# Fitting a nanobody to a glycine-rich site on a DUF2190 protein

A surface built largely from glycine, alanine, serine and threonine offers a binder few large side chains to grip. Much of what it presents is polar backbone, which gives up water at a cost unless a hydrogen bond or close packing repays it. That was the problem posed by this site on a DUF2190 family protein from Alphaproteobacteria, where loops and short stretches of strand carry mostly small residues, along with a proline and a few charges.

The binder was a 117-residue nanobody, and each mutant was made from the best design so far and compared with it. All structures and changes in binding described here were predicted by computation, and none was checked by experiment.

Target sequence: MKNFVQPGDSITLPAPSAVTSGDIVTVGALVGVAATDAETGEGMALATRGVFDLPKGAEVFTVGDVVEASGGAVTALDTGTRVGIVVAAAASGETTARVMLG

Starting nanobody: QVQLQESGGGLVQPGGSLRLSCAASGFPLSRLNMRWYRQAPGEEREFVAFINRDGSGINYADSVKGRFTISRDNGKNTLYLQMNSLKPEDTAVYFCVAQRNNRPVSWGQGTQVTVSS

Backbone model:
């Protein structure tokens, strides 16, 4: 008998708040990108793996920098929930960082 | 599709103040990461300020830090830029920029700010 359920790169769980497709979502230590729109408590499909262009402020990132969620964008990891790792350099004036989830 | 309309530009003396407004329509401001950019004649567009969706993350260009304040009023669906201690080098067309996840950024039409004695 196998304990395998699914690959886990996309999971369905109750939305912690109203979400729109593409939003960064955190549920405790779980983090991902919403693949669907959902209201609070409604099932949402959450991508837990993959590379995404996510909003950033004015921070400069280099490949290998670790980021956390901050109000719908990513910022350098400090005490918050880790979102993933930057996989392409991002200058101060660029609006997104390319982040591999995990 | 979000539409952006800037206002509040004009002619002001050095040391003066202006408040720029950016009215958003067609999408809630509360779901947008917002920015101000500016462009002087013959120059490339320059980052000025950033505010994330809930206002917890704010960044400024070094050239305006301490003089400019970005803010949002989600109830009025409006973004603001308070510009104090204006200098001639602040002369530019100012653009507000909206960012939805999974979408290209949206630009307003711009508002002219001229700082001259």
């Amino acid at each position: 008998m196998k304990n395998f359920v699914q690959p886990g790169d996309s999971i369905t769980l109750p939305a912690p708040s109203a979400v729109t497709s593409g939003d960064i979502v955190t549920v405790g230590a779980l983090v991902g990108v919403a693949a669907t729109d959902a209201e609070t408590g409604e099932g949402m499909a959450l991508a837990t793996r993959g590379v995404f262009d996510l909003p950033k402020g004015a921070e400069v990132f280099t490949v290998g920098d670790v980021v956390e969620a901050s109000g719908g964008a990513v910022t350098a990891l400090d005490t918050g929930t880790r979102v993933g790792i930057v996989v392409a350099a991002a200058a101060s004036g660029e609006t997104t960082a390319r982040v591999m989830l995990g | 599709q979000v539409q952006l309309q800037e206002s509040g530009g004009g002619l002001v003396q050095p040391g003066g103040s202006l408040r720029l407004s950016c009215a958003a329509s067609g999408f809630p401001l509360s779901r947008l990461n917002m920015r101000w950019y500016r462009q002087a004649p013959g120059e490339e567009r320059e980052f000025v300020a950033f505010i994330n969706r809930d206002g917890s993350g704010i960044n400024y260009a070094d050239s305006v830090k301490g003089r400019f304040t970005i803010s949002r009023d989600n109830g009025k669906n409006t973004l603001y830029l308070q510009m104090n201690s204006l200098k001639p080098e602040d002369t530019a067309v100012y653009f507000c920029v909206a960012q939805r996840n999974n979408r290209p950024v949206s630009w307003g039409q711009g508002t002219q700010v001229t700082v001259s004695s």

Residues are numbered sequentially along each chain, without an antibody numbering scheme.

## Arg35Glu

In the starting nanobody, Arg35 of CDR1 hydrogen-bonded to the backbone of target Lys56 and Thr95 and packed against Thr95. Replacing it with glutamate reduced predicted binding.

The mutant had no reliable bound pose. Arginine can donate hydrogen bonds to backbone carbonyls, whereas the shorter, negatively charged glutamate cannot, which probably explains the loss. Arg35 was kept.

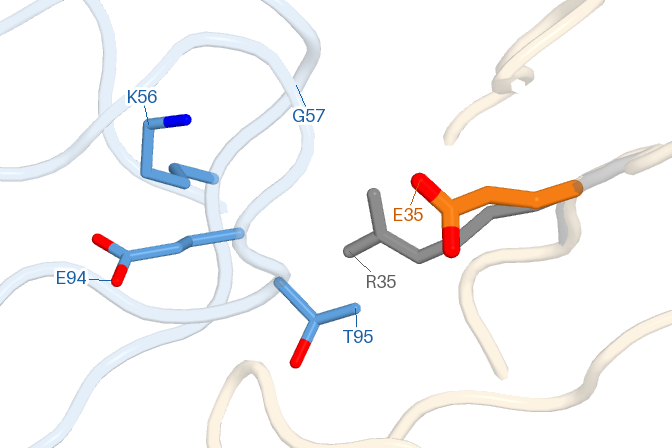
Arg35Glu overlaid on the earlier design's pose near target Lys56, Gly57 and Thr95, with the old side chain in gray, the new one in orange and target residues in blue. Here and below, any dashes link polar atoms that lie close in one sampled model; only those that persist from model to model count as bonds in the text.

## Asp54Lys

Asp54 in the binder's CDR2 only grazed target Gly71. With lysine in its place, computed binding went down, and the edit was dropped.

The complex could not be modelled with confidence, and so faint an original contact does not explain why. The aspartate may have helped shape the CDR2 turn, a common role for this residue.

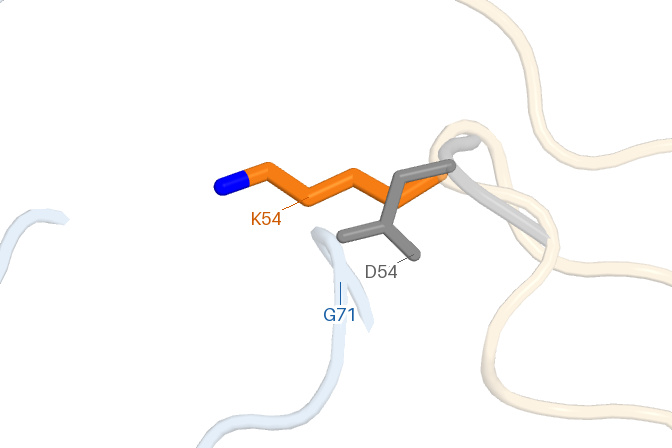
Asp54Lys overlaid on the earlier design's pose beside target Gly71.

## Asn101Val

Asn101 in CDR3 hydrogen-bonded to the backbone of target Gly22 and packed against Gly22, Asp23 and Pro55. Valine left predicted binding essentially unchanged, so the starting design remained the best so far.

The valine still rested on Gly22 and Pro55, without the hydrogen bond or the contact with Asp23. Nonpolar packing may have made up the difference, or the bond may have been worth little to begin with.

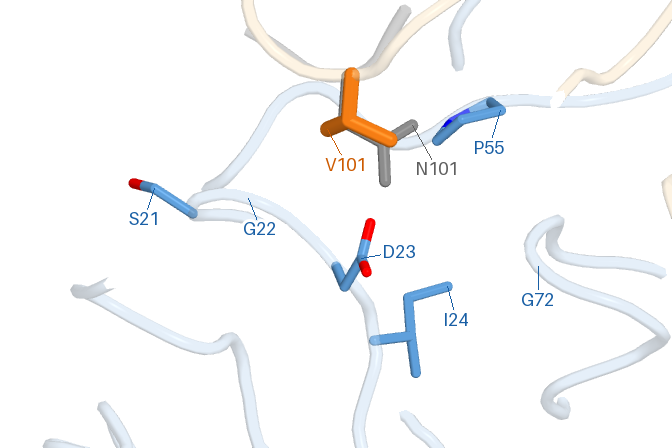
Asn101Val with target Gly22, Asp23, Pro55 and their neighbours.

## Arg31Pro

Arg31 in CDR1 formed a hydrogen bond with target Thr20. Its replacement by proline brought a predicted loss and was not retained.

No dependable pose emerged. Proline removes the side-chain donors and the backbone NH while restricting the chain's geometry, so a distorted CDR1 could have mattered as much as the missing bond, or more.

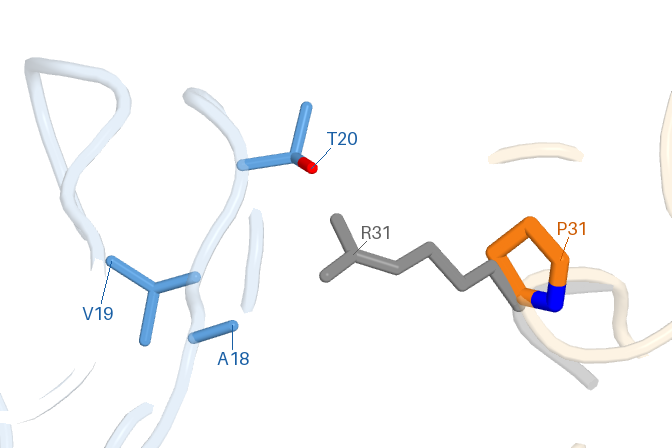
Arg31Pro beside target Ala18, Val19 and Thr20.

## Arg53Lys

The binder's Arg53, in CDR2, made a salt bridge with target Asp23, packed on Gly71 and joined Gly71 in a backbone-to-backbone hydrogen bond. Lysine preserved the charge, and its predicted effect was negative.

The mutant's placement on the target was uncertain. Positive charge alone was apparently insufficient: arginine's reach and flat guanidinium group may let it meet the aspartate while lying along the glycine. Arginine stayed.

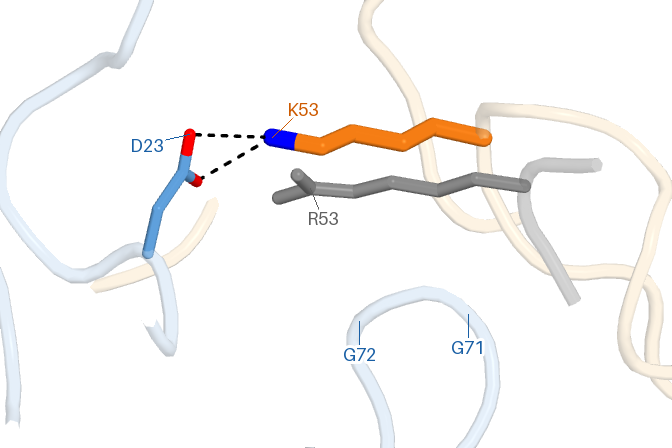
Arg53Lys near target Asp23, Gly71 and Gly72.

## Phe50Leu

Phe50 in CDR2 lay against target Lys56 and Gly57. The change to leucine was expected to reduce affinity and was set aside.

This mutant also lacked a well-defined binding mode. An aromatic ring can lie flat on the backbone that a glycine leaves exposed, and a smaller, branched leucine probably covered that surface less well.

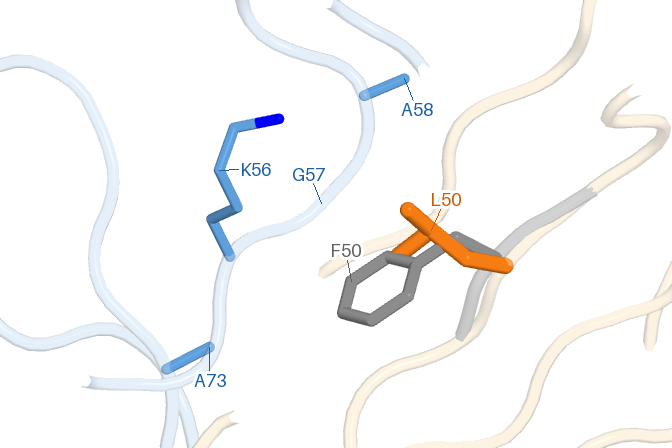
Phe50Leu overlaid on the earlier design's pose near target Lys56, Gly57, Ala58 and Ala73.

## Asn59Phe

Asn59 of the binder's CDR2 packed on target Ala58 and hydrogen-bonded to its backbone. Computed binding fell when phenylalanine took its place, so the asparagine was retained.

No trustworthy pose was obtained. The ring could not supply the hydrogen bond and may also have been too bulky for a position so close to the target's main chain.

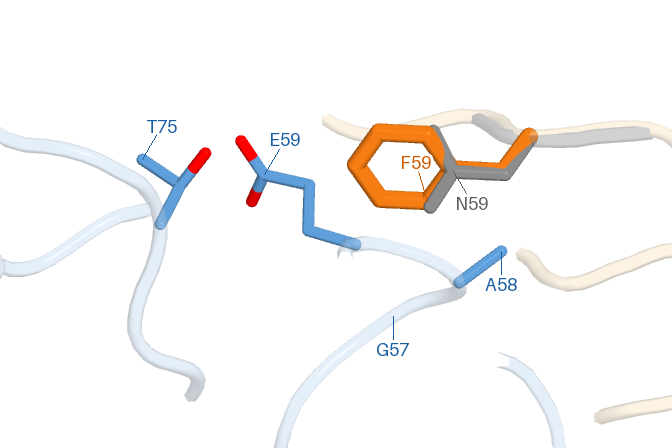
Asn59Phe overlaid on the earlier design's pose near target Gly57, Ala58, Glu59 and Thr75.

## Asn52Gly

Asn52 in CDR2 hydrogen-bonded to the backbone of target Ser70 and packed against Gly71. Removing its side chain with glycine reduced predicted binding, and the edit was discarded.

The modelling did not settle on a convincing complex. The likely cause was the loss of a compact amide fitted to the target's backbone, perhaps compounded by a more flexible CDR2.

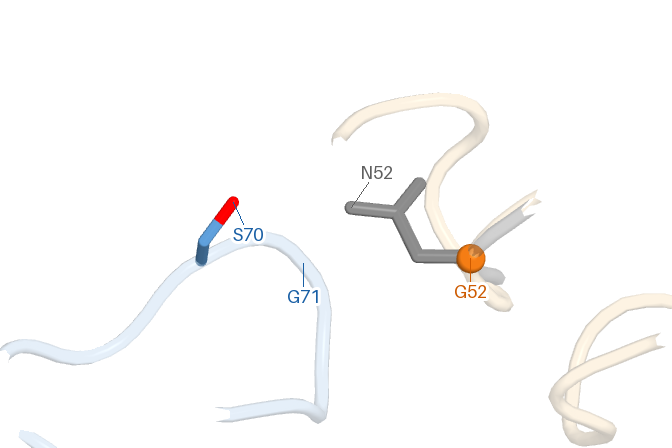
Asn52Gly overlaid on the earlier design's pose beside target Ser70 and Gly71.

## Gln99Thr

Gln99 in CDR3 packed on target Pro55 and Thr95 and hydrogen-bonded to the Thr95 backbone. Threonine gave a predicted loss and was not carried forward.

Its bound pose was unreliable. Although threonine is polar too, it is shorter and branches close to the main chain, so its hydroxyl probably could not reach the partner that the glutamine amide had found.

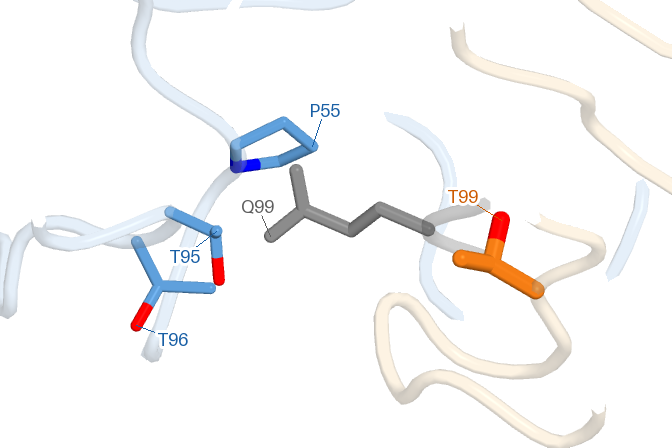
Gln99Thr near target Pro55, Thr95 and Thr96.

## Asn52Tyr

This mutant put a large aromatic residue in place of binder Asn52, which bonded to the target's Ser70 backbone and rested on Gly71. The predicted effect was negative, and Asn52 again stayed.

As with glycine, no credible pose was found. Losses from both shrinking and enlarging the side chain suggested that the position needed a polar group at a particular distance, which tyrosine's hydroxyl would overshoot.

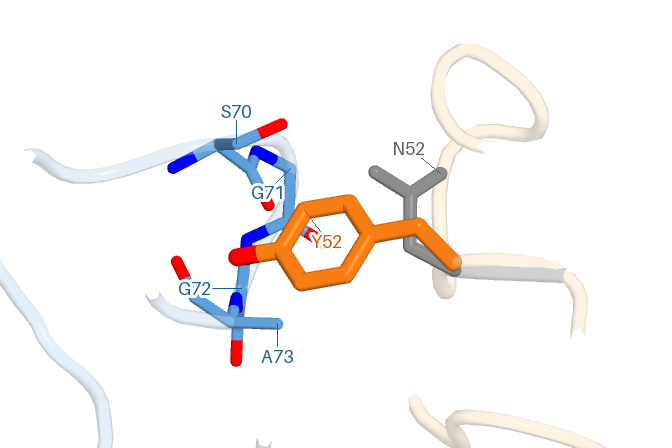
Asn52Tyr overlaid on the earlier design's pose beside target Ser70, Gly71, Gly72 and Ala73.

## Val105Ile

Val105 in CDR3 packed against target Thr95. With isoleucine, one carbon larger, predicted binding was about the same, and the edit was not adopted.

The isoleucine only brushed Thr95, so the added carbon apparently found nothing to fill. Elsewhere, the hydrogen bond from binder Arg31 to target Thr20 disappeared, suggesting that this bond was not essential by itself.

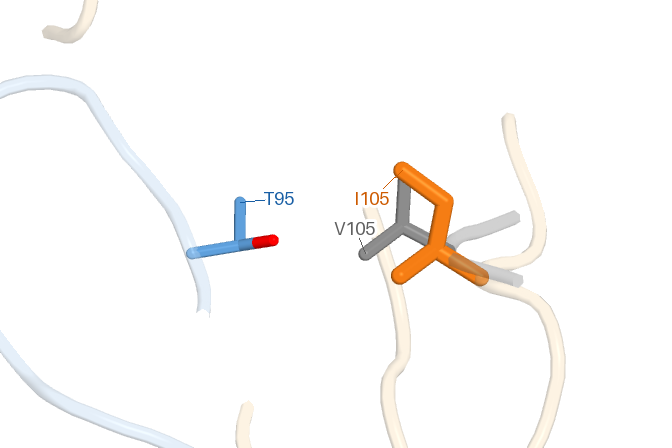
Val105Ile beside target Thr95.

## Arg53Asn

Asparagine replaced binder Arg53, the residue that paired with target Asp23 and both packed on and hydrogen-bonded to Gly71. Computed binding went down, and the arginine was kept.

The mutant could not be placed reliably. A short, neutral amide cannot form the salt bridge. Together with the lysine result, this suggested that the position depended on arginine's shape as well as its charge.

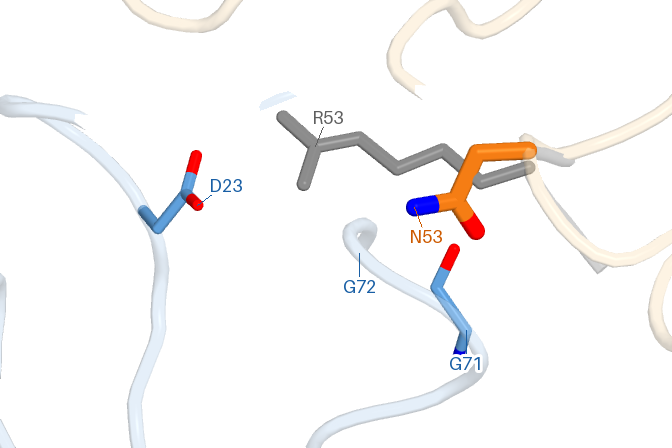
Arg53Asn overlaid on the earlier design's pose near target Asp23, Gly71 and Gly72.

## Gly57Leu

The binder's Gly57, in CDR2, had no consistent contact with the target. Leucine at this position produced a large predicted gain, and the mutant became the best design so far.

Leu57 packed on target Thr75, and other contacts shifted. Binder Ser56 gained a hydrogen bond to target Ser70, and binder Asn102 packed on target Asp53. Binder Asn101 traded its hydrogen bond to the target's Gly22 backbone for one to the Ser21 backbone and lost its packing on Pro55.

The leucine probably filled unused space against the threonine, whose methyl group offers a nonpolar partner. Replacing a glycine may also have steadied CDR2, and the gain could not be assigned to any one contact.

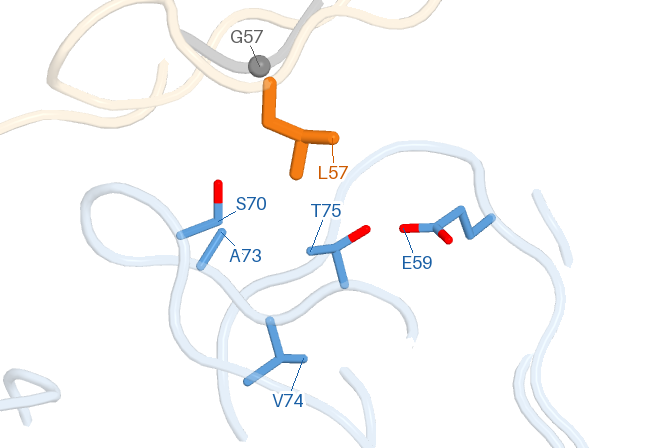
Gly57Leu near target Ser70, Ala73, Val74 and Thr75.

## Asn33Leu

Asn33 in CDR1 hydrogen-bonded to the backbone of target Gly72. Exchanging it for leucine improved predicted binding, and Asn33Leu/Gly57Leu became the best design so far.

Leu33 packed on target Pro55 and Gly72, while binder Gln99 gave up its contact with Pro55. Covering the nonpolar proline ring with a hydrocarbon side chain was apparently worth more than the lost hydrogen bond.

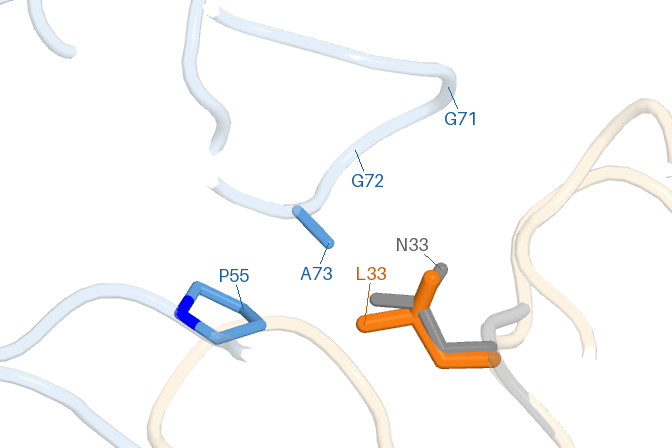
Asn33Leu with target Pro55, Gly71, Gly72 and Ala73.

## Leu33Arg

The binder's new Leu33, resting on target Pro55 and Gly72, was changed to arginine. The predicted loss was large, and leucine stayed.

No convincing complex was modelled. Arginine probably brought too much length and an unpaired charge into a snug, partly nonpolar space that had accommodated both asparagine and leucine.

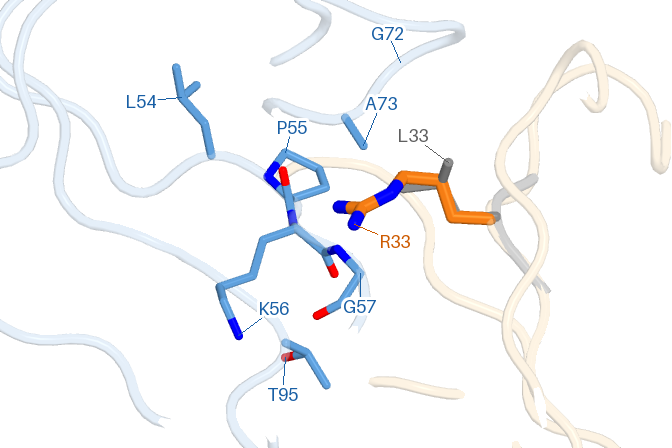
Leu33Arg overlaid on the earlier design's pose near target Pro55, Lys56, Gly72 and Ala73.

## Asn52His

In the best design so far, binder Asn52 hydrogen-bonded to both the backbone and the side chain of target Ser70 and packed on Gly71. With histidine there, computed binding dropped sharply, and the edit was rejected.

The binding mode was again uncertain. Histidine can donate and accept hydrogen bonds, but its larger ring presumably could not reproduce the amide's geometry, in keeping with the glycine and tyrosine results.

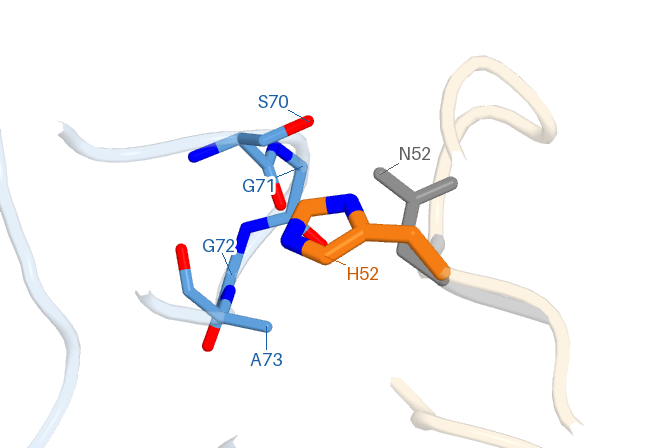
Asn52His overlaid on the earlier design's pose beside target Ser70, Gly71, Gly72 and Ala73.

## Phe50Leu with Leu33 and Leu57 present

Binder Phe50 still lay on target Lys56 and Gly57 when leucine was tried there a second time. Predicted binding was greatly reduced, so phenylalanine was retained.

This mutant had no dependable pose either. The added packing at binder positions 33 and 57 apparently could not make up for removing the flat ring.

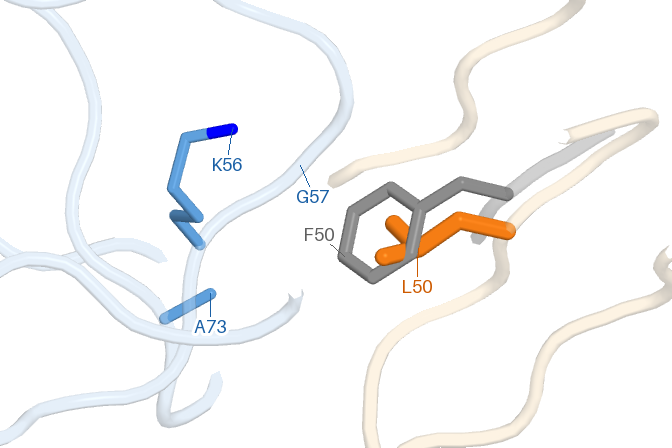
Phe50Leu near target Lys56, Gly57 and Ala73.

## The resulting nanobody

The best design overall was Asn33Leu/Gly57Leu. Its predicted binding was much improved over the start, and its interface was modelled with confidence, with Leu57 touching target Ser70 as well as Thr75.

Final nanobody: QVQLQESGGGLVQPGGSLRLSCAASGFPLSRLLMRWYRQAPGEEREFVAFINRDGSLINYADSVKGRFTISRDNGKNTLYLQMNSLKPEDTAVYFCVAQRNNRPVSWGQGTQVTVSS

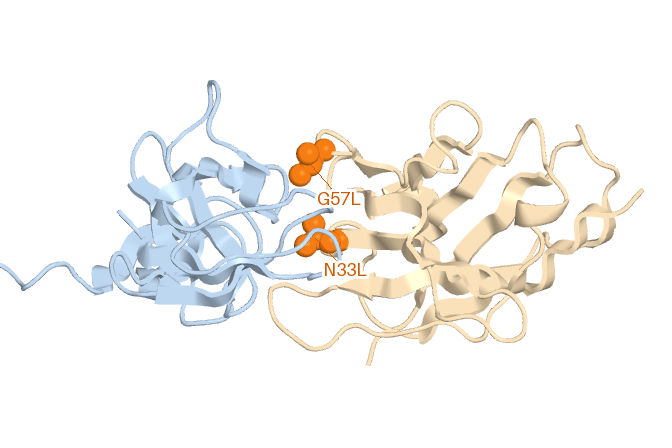
The whole final complex, with the target in pale blue, the binder in pale orange and the side chains of Leu33 and Leu57 as orange spheres.

## What this target wants from a binder

The predictions favor well-sized polar groups aimed at the target's backbone, combined with nonpolar packing. On the binder, the polar anchors were Arg35 at target Lys56, Asn52 at Ser70, Asn59 at Ala58 and Gln99 at Thr95, with Arg53 bridging to Asp23. For packing, the models favor phenylalanine at binder position 50 over target Lys56 and Gly57, leucine at 33 against Pro55 and Gly72, and leucine at 57 against Ser70 and Thr75. Binder positions 101 and 105 tolerated valine and isoleucine, respectively, without a predicted gain.

The predictions argue against resizing the polar anchors, substituting even lysine for Arg53, removing the ring at 50 or putting arginine at 33. They also disfavor proline at 31 and charge reversal at 35 or 54. On this surface of small residues, they favor adding moderate hydrophobic bulk where a proline or threonine can meet it, while keeping the anchors in place.